# A helical minibinder for a Tim44-like domain

The binder covers a surface of helices and strands on a Tim44-like domain-containing protein from Peronosporaceae, a largely nonpolar patch bordered by charged side chains. Its first helix makes most of the contacts, with two more helices alongside. All structures and binding effects here are computed, and none has been tested at the bench.

Target: MARYVDHSVFPPSNWMLQNYLLFTKLQLPTNTEIDAVDFLNGARFACDLAVNTMYSREFVDFATGTISVSPAAEKMKSGLSVACYEAFLFAMKETSKTGNRFALKHLDINGVHLYDVNWDRMSVATMKQEEALEVYNRAQVAELEQQQEEREVEEGKANAVNGKKTMVESLTADITPEDHATMVERLRLDVLLDTVEHLEVVTAESADQTLEKKSSVIWRFESLVTQPDDVDWRIVTVF

Starting binder: MDVDVLLAVLFIYFQIFVRLAARRFRREFSERGQNLTREDFLRYANRYFERWIRFNGDDVEITGALRRHADRFFDRFIS

Predicted starting complex, target first:
């Protein structure tokens, strides 16, 4: 615990009891040791990459459909959950509709802290059910977004309820009896990232304006931690 | 700085959050057999921005714009 204090792992505003609780939660995985200093160094790198990619011209052009292939988007995708990646694409597509585009000149990362720890133990069957529901929910959001676009141009039509049931049933068909008995452990680590984004506004009306945007965003990382080799951190949401 | 430009920058992370949160809202209301309320959605949105507002200052116009953006996103999600 002294090493974590020395490396500023915990938010400066935390009480000592909060820091102790976070430290003990990191010890919950049965077979995997998590070093918060090493984790936060990796998280800093991942968030830095995500922010730089998000503001890049290539990523925005990919999000709007101006280009159909983006190596930068693929690199970013590898560090995010599917839903989170799609949310970043959505946000940049929506931002481009306002006529505003921002170029990130420089990102200052002034604080990287472990904000929260959540540990779960569940069966493989439960995990597969969660994944199936996630795929279903992503399809629902995509359908609603398509209906919204059609409503702005023409009236939309509702999709059949049977399609929803069939999708969930198909996605859970692979659950085996062994999946109910096999247990996995999952860890979610919330990282508080304090930044200053040095942006240039790149629009016809506001060309050459600069902006320093101070941001305090929580980035949730998630991984299975049942065994050390299972560790594969992905950004799954921002708060 | 132009207020509209400032607001566009502030909304980027909010739009990511709201897009991700929309699935949770639909799941929760489906399980409870209840309609999604604007007040529940705004409560989530306000929690998201509370840290940001404290860190960047509590500008009433910016806070109001963030709330109005959350309202518009709710209308796109529900109506």
């Amino acid at each position: 615990m002294a090493r974590y204090v020395d490396h500023s792992v915990f938010p400066p505003s935390n009480w000592m009891l909060q820091n102790y609780l976070l430290f003990t939660k990191l010890q919950l995985p049965t077979n995997t040791e998590i070093d918060a200093v090493d984790f936060l160094n990796g998280a800093r790198f991942a968030c830095d990459l995500a922010v730089n990619t998000m503001y890049s011209r290539e990523f925005v052009d990919f999000a709007t459909g101006t280009i159909s292939v983006s190596p930068a988007a693929e690199k970013m995708k590898s560090g995010l959950s599917v839903a989170c990646y799609e949310a970043f694409l959505f946000a940049m597509k929506e931002t481009s509709k306002t006529g505003n585009r921002f170029a990130l000149k420089h990102l200052d990362i002034n604080g990287v802290h472990l904000y929260d720890v959540n540990w779960d133990r569940m069966s493989v069957a439960t995990m597969k059910q969660e994944e199936a529901l996630e795929v279903y929910n992503r399809a629902q959001v995509a359908e609603l977004e398509q209906q919204q676009e059609e409503r702005e141009v023409e009236e939309g039509k509702a999709n059949a309820v049977n399609g929803k049931k069939t999708m969930v049933e198909s996605l859970t068909a692979d659950i085996t009896p062994e999946d109910h008995a096999t247990m996995v452990e999952r860890l979610r680590l919330d990282v508080l990232l304090d930044t200053v984004e040095h942006l240039e506004v790149v629009t016809a009306e506001s060309a050459d304006q600069t902006l320093e945007k101070k941001s305090s965003v929580i980035w949730r990382f998630e991984s299975l931690v049942t065994q050390p080799d299972d560790v594969d951190w992905r950004i799954v949401t921002v708060f | 700085m132009d207020v509209d430009v400032l607001l566009a920058v502030l909304f980027i992370y909010f739009q990511i959050f709201v897009r991700l949160a929309a699935r949770r809202f639909r799941r929760e209301f489906s399980e409870r057999g209840q309609n999604l309320t604007r007040e529940d959605f705004l409560r989530y949105a306000n929690r998201y921005f509370e840290r940001w507002i404290r860190f960047n200052g509590d500008d009433v116009e910016i806070t109001g714009a963030l709330r109005r953006h959350a309202d518009r996103f709710f209308d796109r999600f529900i109506s």

Each round mutates the parent, the best design so far. Mutated positions always belong to the binder.

## Round 1

With leucine in place of Asp2 and phenylalanine in place of Gln15, the parent is predicted to remain much the better binder. Asp2 has no steady target contact, while Gln15 rests on target Ala91. The variant cannot be placed reliably, so contacts cannot tell us which mutation matters.

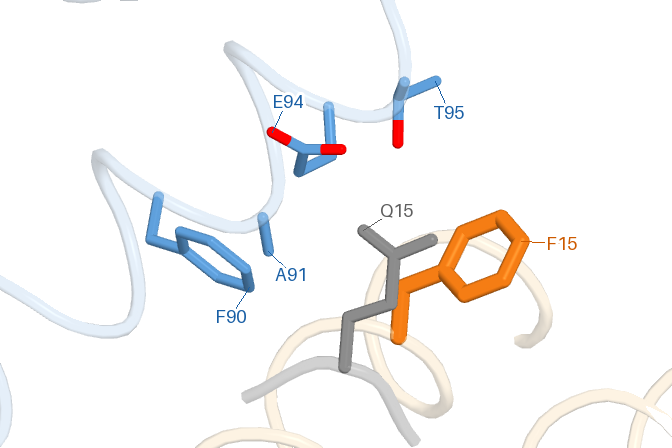
Phenylalanine (new, orange) replaces Gln15 (old, gray) near target Phe90, Ala91 and Glu94 (blue), overlaid on the parent's pose. Here and below, any dashes link polar atoms that lie close in one sampled model; only those that persist from model to model count as bonds in the text.

## Round 2

As a result of asparagine in place of Arg26 and phenylalanine in place of Tyr48, predicted affinity is essentially unchanged. Arg26 only grazes the target, and either ring at 48 lies against target Phe239, so the hydroxyl seems dispensable here. The parent stays.

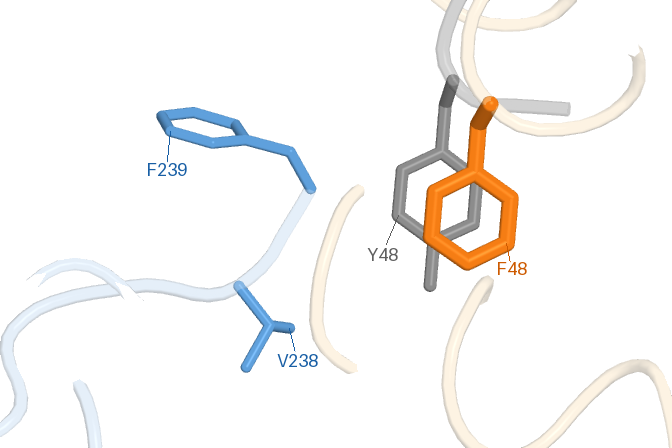
Phenylalanine in place of Tyr48, beside target Val238 and Phe239.

## Round 3

For arginine in place of Leu10 and tyrosine in place of Arg26, the model expects binding to hold. Position 10 still just brushes target Lys213. Tyr26 settles on target Leu144, but with no net benefit, and neither mutation is kept.

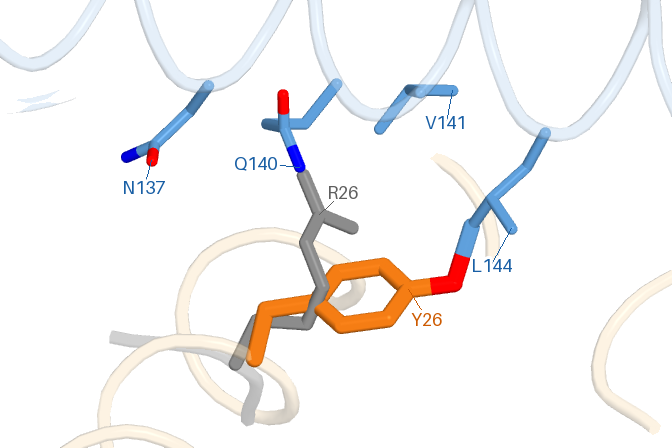
Tyrosine in place of Arg26, near target Asn137, Gln140, Val141 and Leu144.

## Round 4

Given phenylalanine in place of Asp2 and tyrosine in place of Phe17, the parent is predicted to bind far better than the variant. Phe17 normally meets target Phe239, but now no dependable pose emerges. As in round 1, a hydrophobic residue replaces Asp2, which casts suspicion on that position.

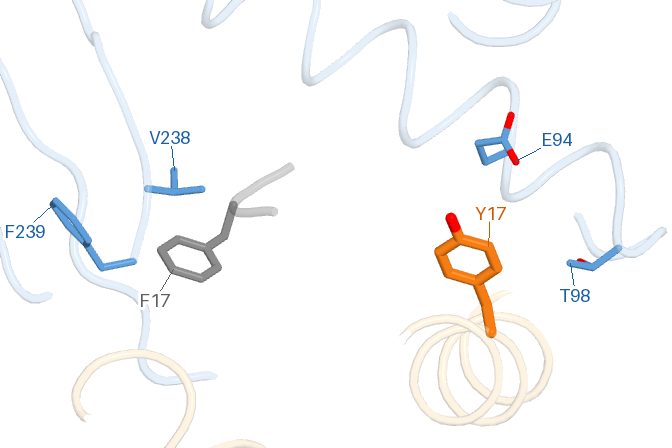
Tyrosine in place of Phe17, overlaid on the parent's pose, with target Val238 and Phe239.

## Round 5

With lysine in place of Tyr13 and leucine in place of Ser30, predicted affinity is gained. Tyr13 lies on target Met54, Val217 and Trp219 and hydrogen-bonds to Glu197; lysine trades that packing for a salt bridge to the same glutamate. Leu30 reaches target Tyr136, Asn137 and Lys164, where serine had no steady contact. Either could be responsible, and both are carried forward.

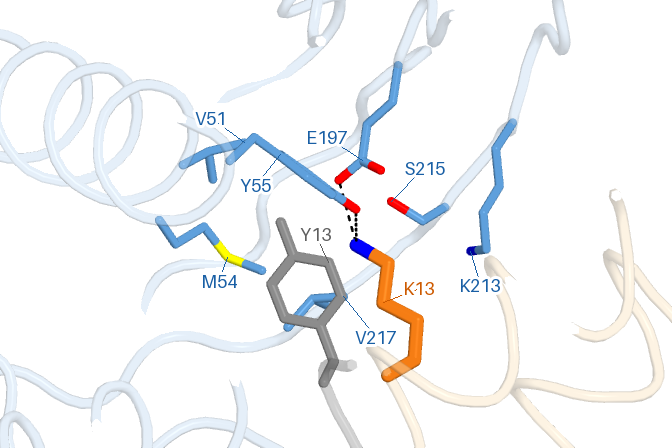
Lysine in place of Tyr13, with target Met54, Tyr55, Glu197 and Val217.

## Round 6

For proline in place of Leu6 and alanine in place of Phe77, the model expects binding to fall sharply, and finds no convincing pose. Leu6 hardly meets the target, but proline may disrupt helix 1. Alanine removes a ring that covers target Leu144 and Glu145.

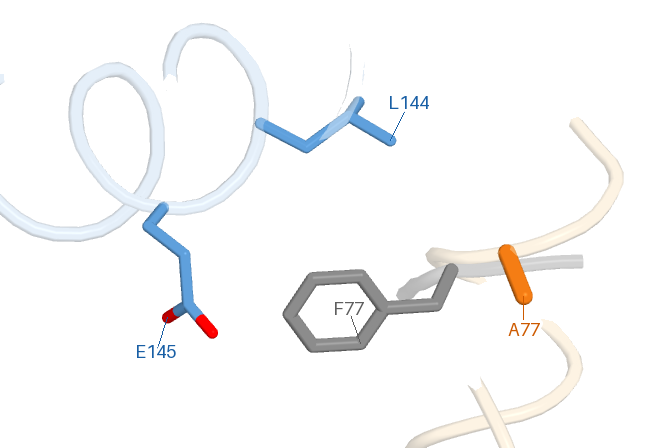
Alanine in place of Phe77, overlaid on the parent's pose, near target Leu144 and Glu145.

## Round 7

If tyrosine goes in place of Leu30 and tryptophan in place of Tyr48, the parent is predicted to stay ahead. Trp48 keeps target Phe239, but Tyr30 shifts to target Leu133, giving up leucine's packing and backbone hydrogen bond to Lys164. The ring may fit that site poorly.

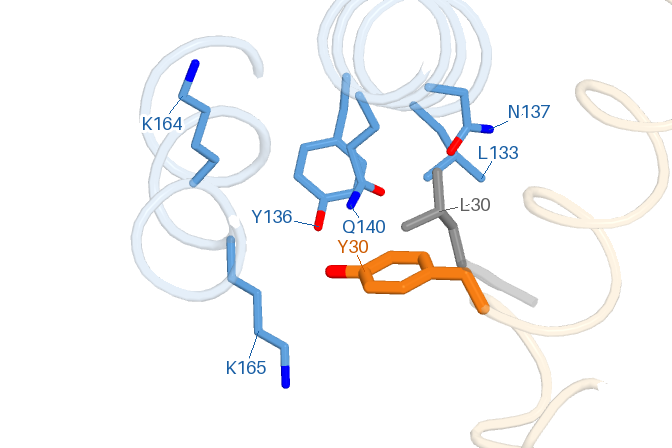
Tyrosine in place of Leu30, near target Leu133, Tyr136, Asn137 and Lys164.

## Round 8

As a result of proline in place of Ile12, predicted affinity increases, and the mutation is kept. Isoleucine touches target Tyr55, Met92, Thr95 and Phe102; proline retains only Phe102. However, binder Phe11 gains target Glu94 and Thr95, and binder Gln15 gains Phe90. Proline may reseat the helix, perhaps by bending it.

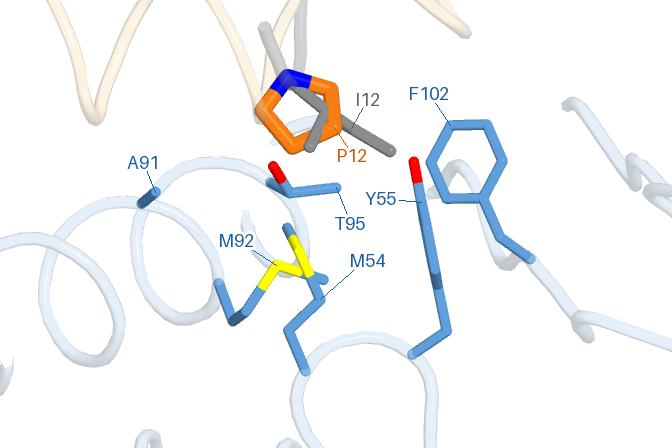
Proline in place of Ile12, with target Tyr55, Met92, Thr95 and Phe102.

## Round 9

For phenylalanine in place of Gln15 and tyrosine in place of Phe73, the model expects binding to fall. Both keep their target partners: Phe90, Ala91 and Glu94 for position 15, and Phe90 for 73. Binder Phe11, though, loses target Glu94, Thr95 and Thr98. The parent stands.

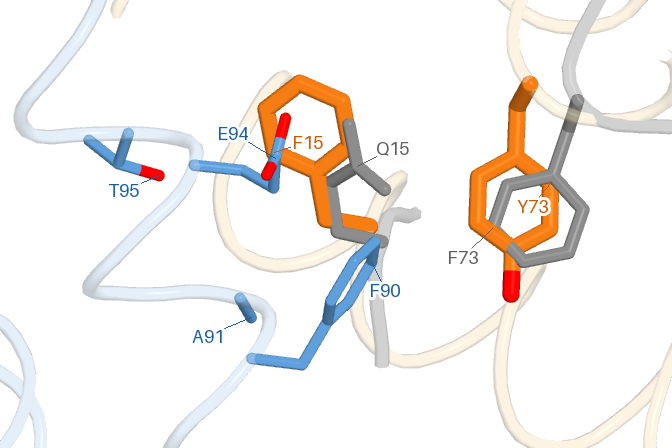
Phenylalanine in place of Gln15 and tyrosine in place of Phe73, around target Phe90 and Glu94.

## Round 10

With methionine in place of Leu30 and leucine in place of Phe73, the parent is predicted to be by far the better binder. Met30 keeps target Tyr136 but loses Asn137 and the hydrogen bond to Lys164. Leu73 lets go of target Phe90, suggesting that this contact needs a ring.

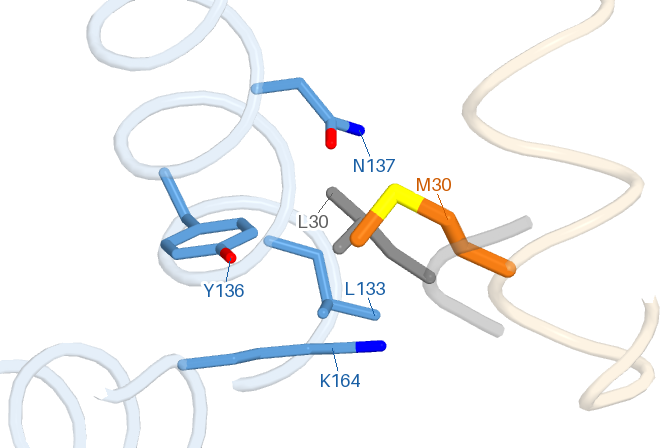
Methionine in place of Leu30, near target Tyr136, Asn137 and Lys164.

## Round 11

With phenylalanine in place of Gln15 alone, predicted affinity is lost. Its own partners are unchanged, but binder Phe11 again leaves target Glu94 and Thr95. The ring probably crowds its neighbor one turn away, which could also account for round 9.

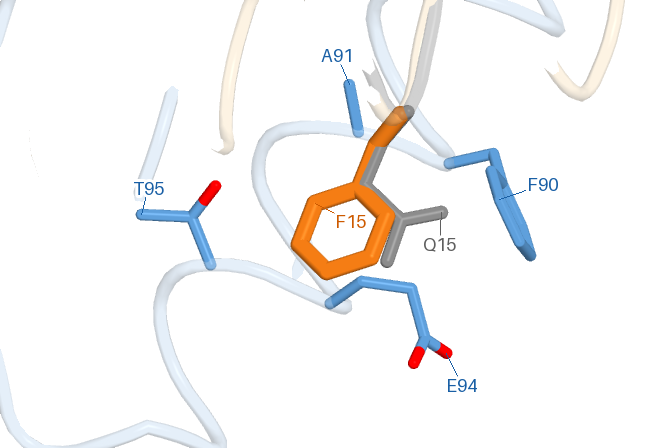
Phenylalanine in place of Gln15, with target Phe90, Ala91, Glu94 and Thr95.

## Round 12

For tyrosine in place of Phe17 and proline in place of Asn35, the model expects binding to rise, and both are retained. Tyr17 presses on target Phe239, which phenylalanine by now only skims. Pro35 lies away from the target and may stiffen its loop. That Tyr17 is tolerated points further toward position 2 in round 4.

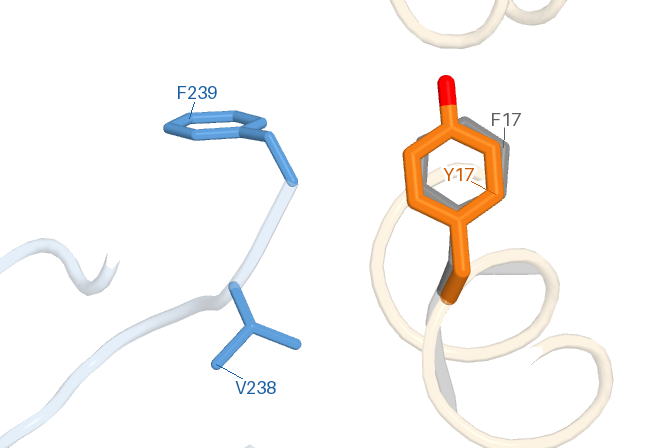
Tyrosine in place of Phe17, beside target Val238 and Phe239.

## Round 13

If leucine goes in place of Val5 and tyrosine in place of Phe73, the parent is predicted to be outperformed. The longer leucine packs against target Val201, Gln209 and Leu211, which valine scarcely reaches, while Tyr73 preserves the contact with target Phe90. Both pass into the new parent.

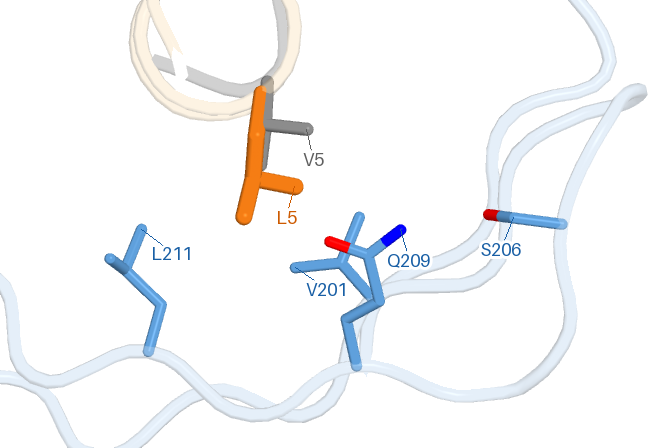
Leucine in place of Val5, with target Val201, Gln209 and Leu211.

## Round 14

As a result of tryptophan in place of Arg19 and histidine in place of Tyr73, predicted affinity drops. His73 still touches target Phe90. Trp19 adds target Val141 but forfeits the salt bridge to Glu145, plausibly a poor trade on this acidic edge. Neither is kept.

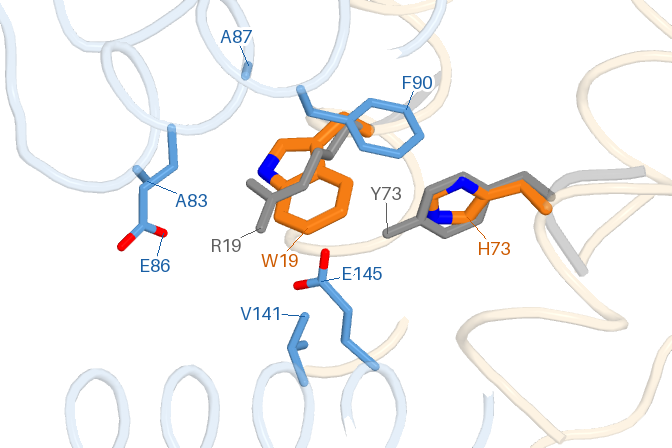
Tryptophan in place of Arg19 and histidine in place of Tyr73, near target Phe90, Val141 and Glu145.

## Round 15

For alanine in place of Lys13 and tryptophan in place of Tyr48, the model expects binding to fall steeply. Alanine loses the salt bridge to target Glu197 and a hydrogen bond to target Tyr55. Tryptophan keeps target Phe239 but loses the hydrogen bonds Tyr48 now makes to Thr237 and the Val238 backbone. Both losses may contribute.

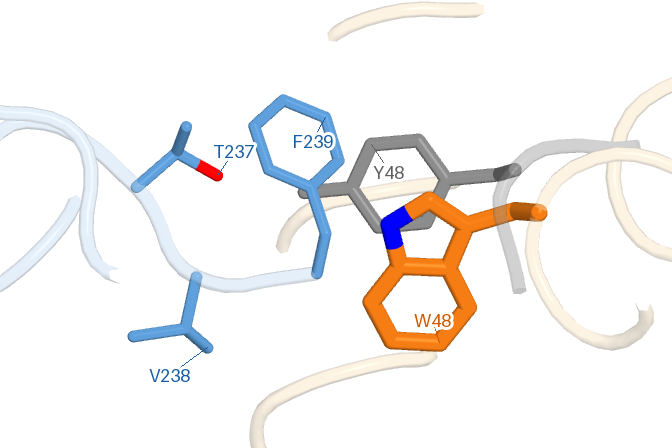
Tryptophan in place of Tyr48, beside target Thr237, Val238 and Phe239.

## Round 16

With leucine in place of Tyr17 and glutamine in place of Arg27, the parent is predicted to be overtaken. Leu17 contacts target Val238 and Phe239, whereas tyrosine in this parent engages only Val238. Gln27 gives up a salt bridge to target Glu130. Better nonpolar packing may outweigh that loss, and both mutations stay.

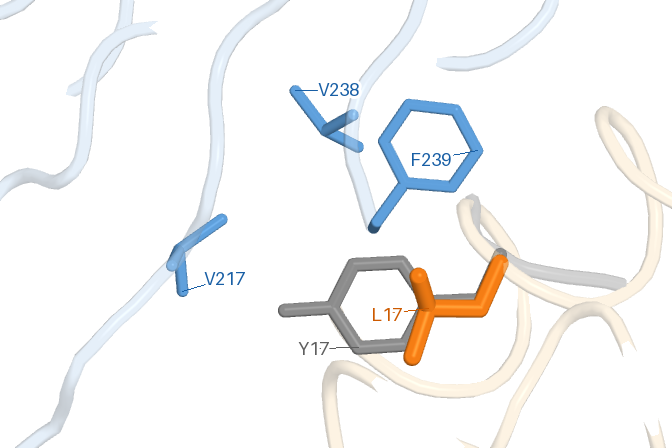
Leucine in place of Tyr17, with target Val217, Val238 and Phe239.

## What the target wants

The round 16 design is the best overall, with a confidently modelled interface and far better predicted binding than the start.

Final binder: MDVDLLLAVLFPKFQILVRLAARRFRQEFLERGQPLTREDFLRYANRYFERWIRFNGDDVEITGALRRHADRYFDRFIS

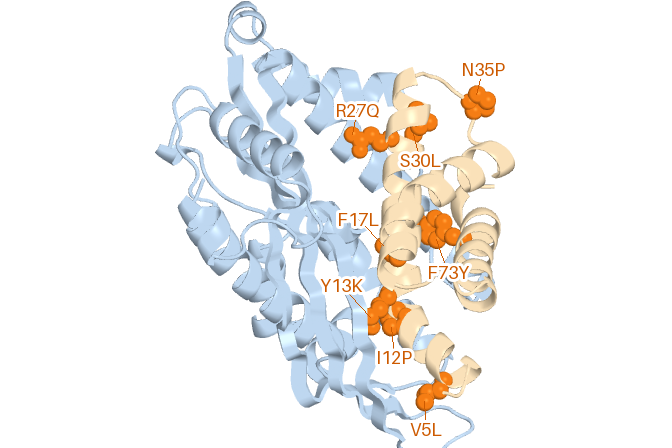
The final complex, with the target pale blue, the binder pale orange and side chains differing from the start as orange spheres.

The predictions favor a nonpolar face on helix 1: Leu5 on target Val201 and Leu211, Pro12 on Phe102, Ile16 on Met54 and Phe88, Leu17 and Leu20 on Val238, and Leu30 on Tyr136. Binder Lys13, Arg19 and Arg23 supply positive charges for target Glu197, Glu145 and Glu134. From the other helices, the predictions favor Tyr48 against target Phe239 and aromatic rings at 73 and 77 against Phe90.

They disfavor phenylalanine at binder position 15, where glutamine seems to leave room for Phe11. Less certainly, since these mutations came in pairs, they argue against hydrophobic residues at 2, proline at 6, tryptophan at 48, replacing Leu30, and removing the charge at 13 or 19.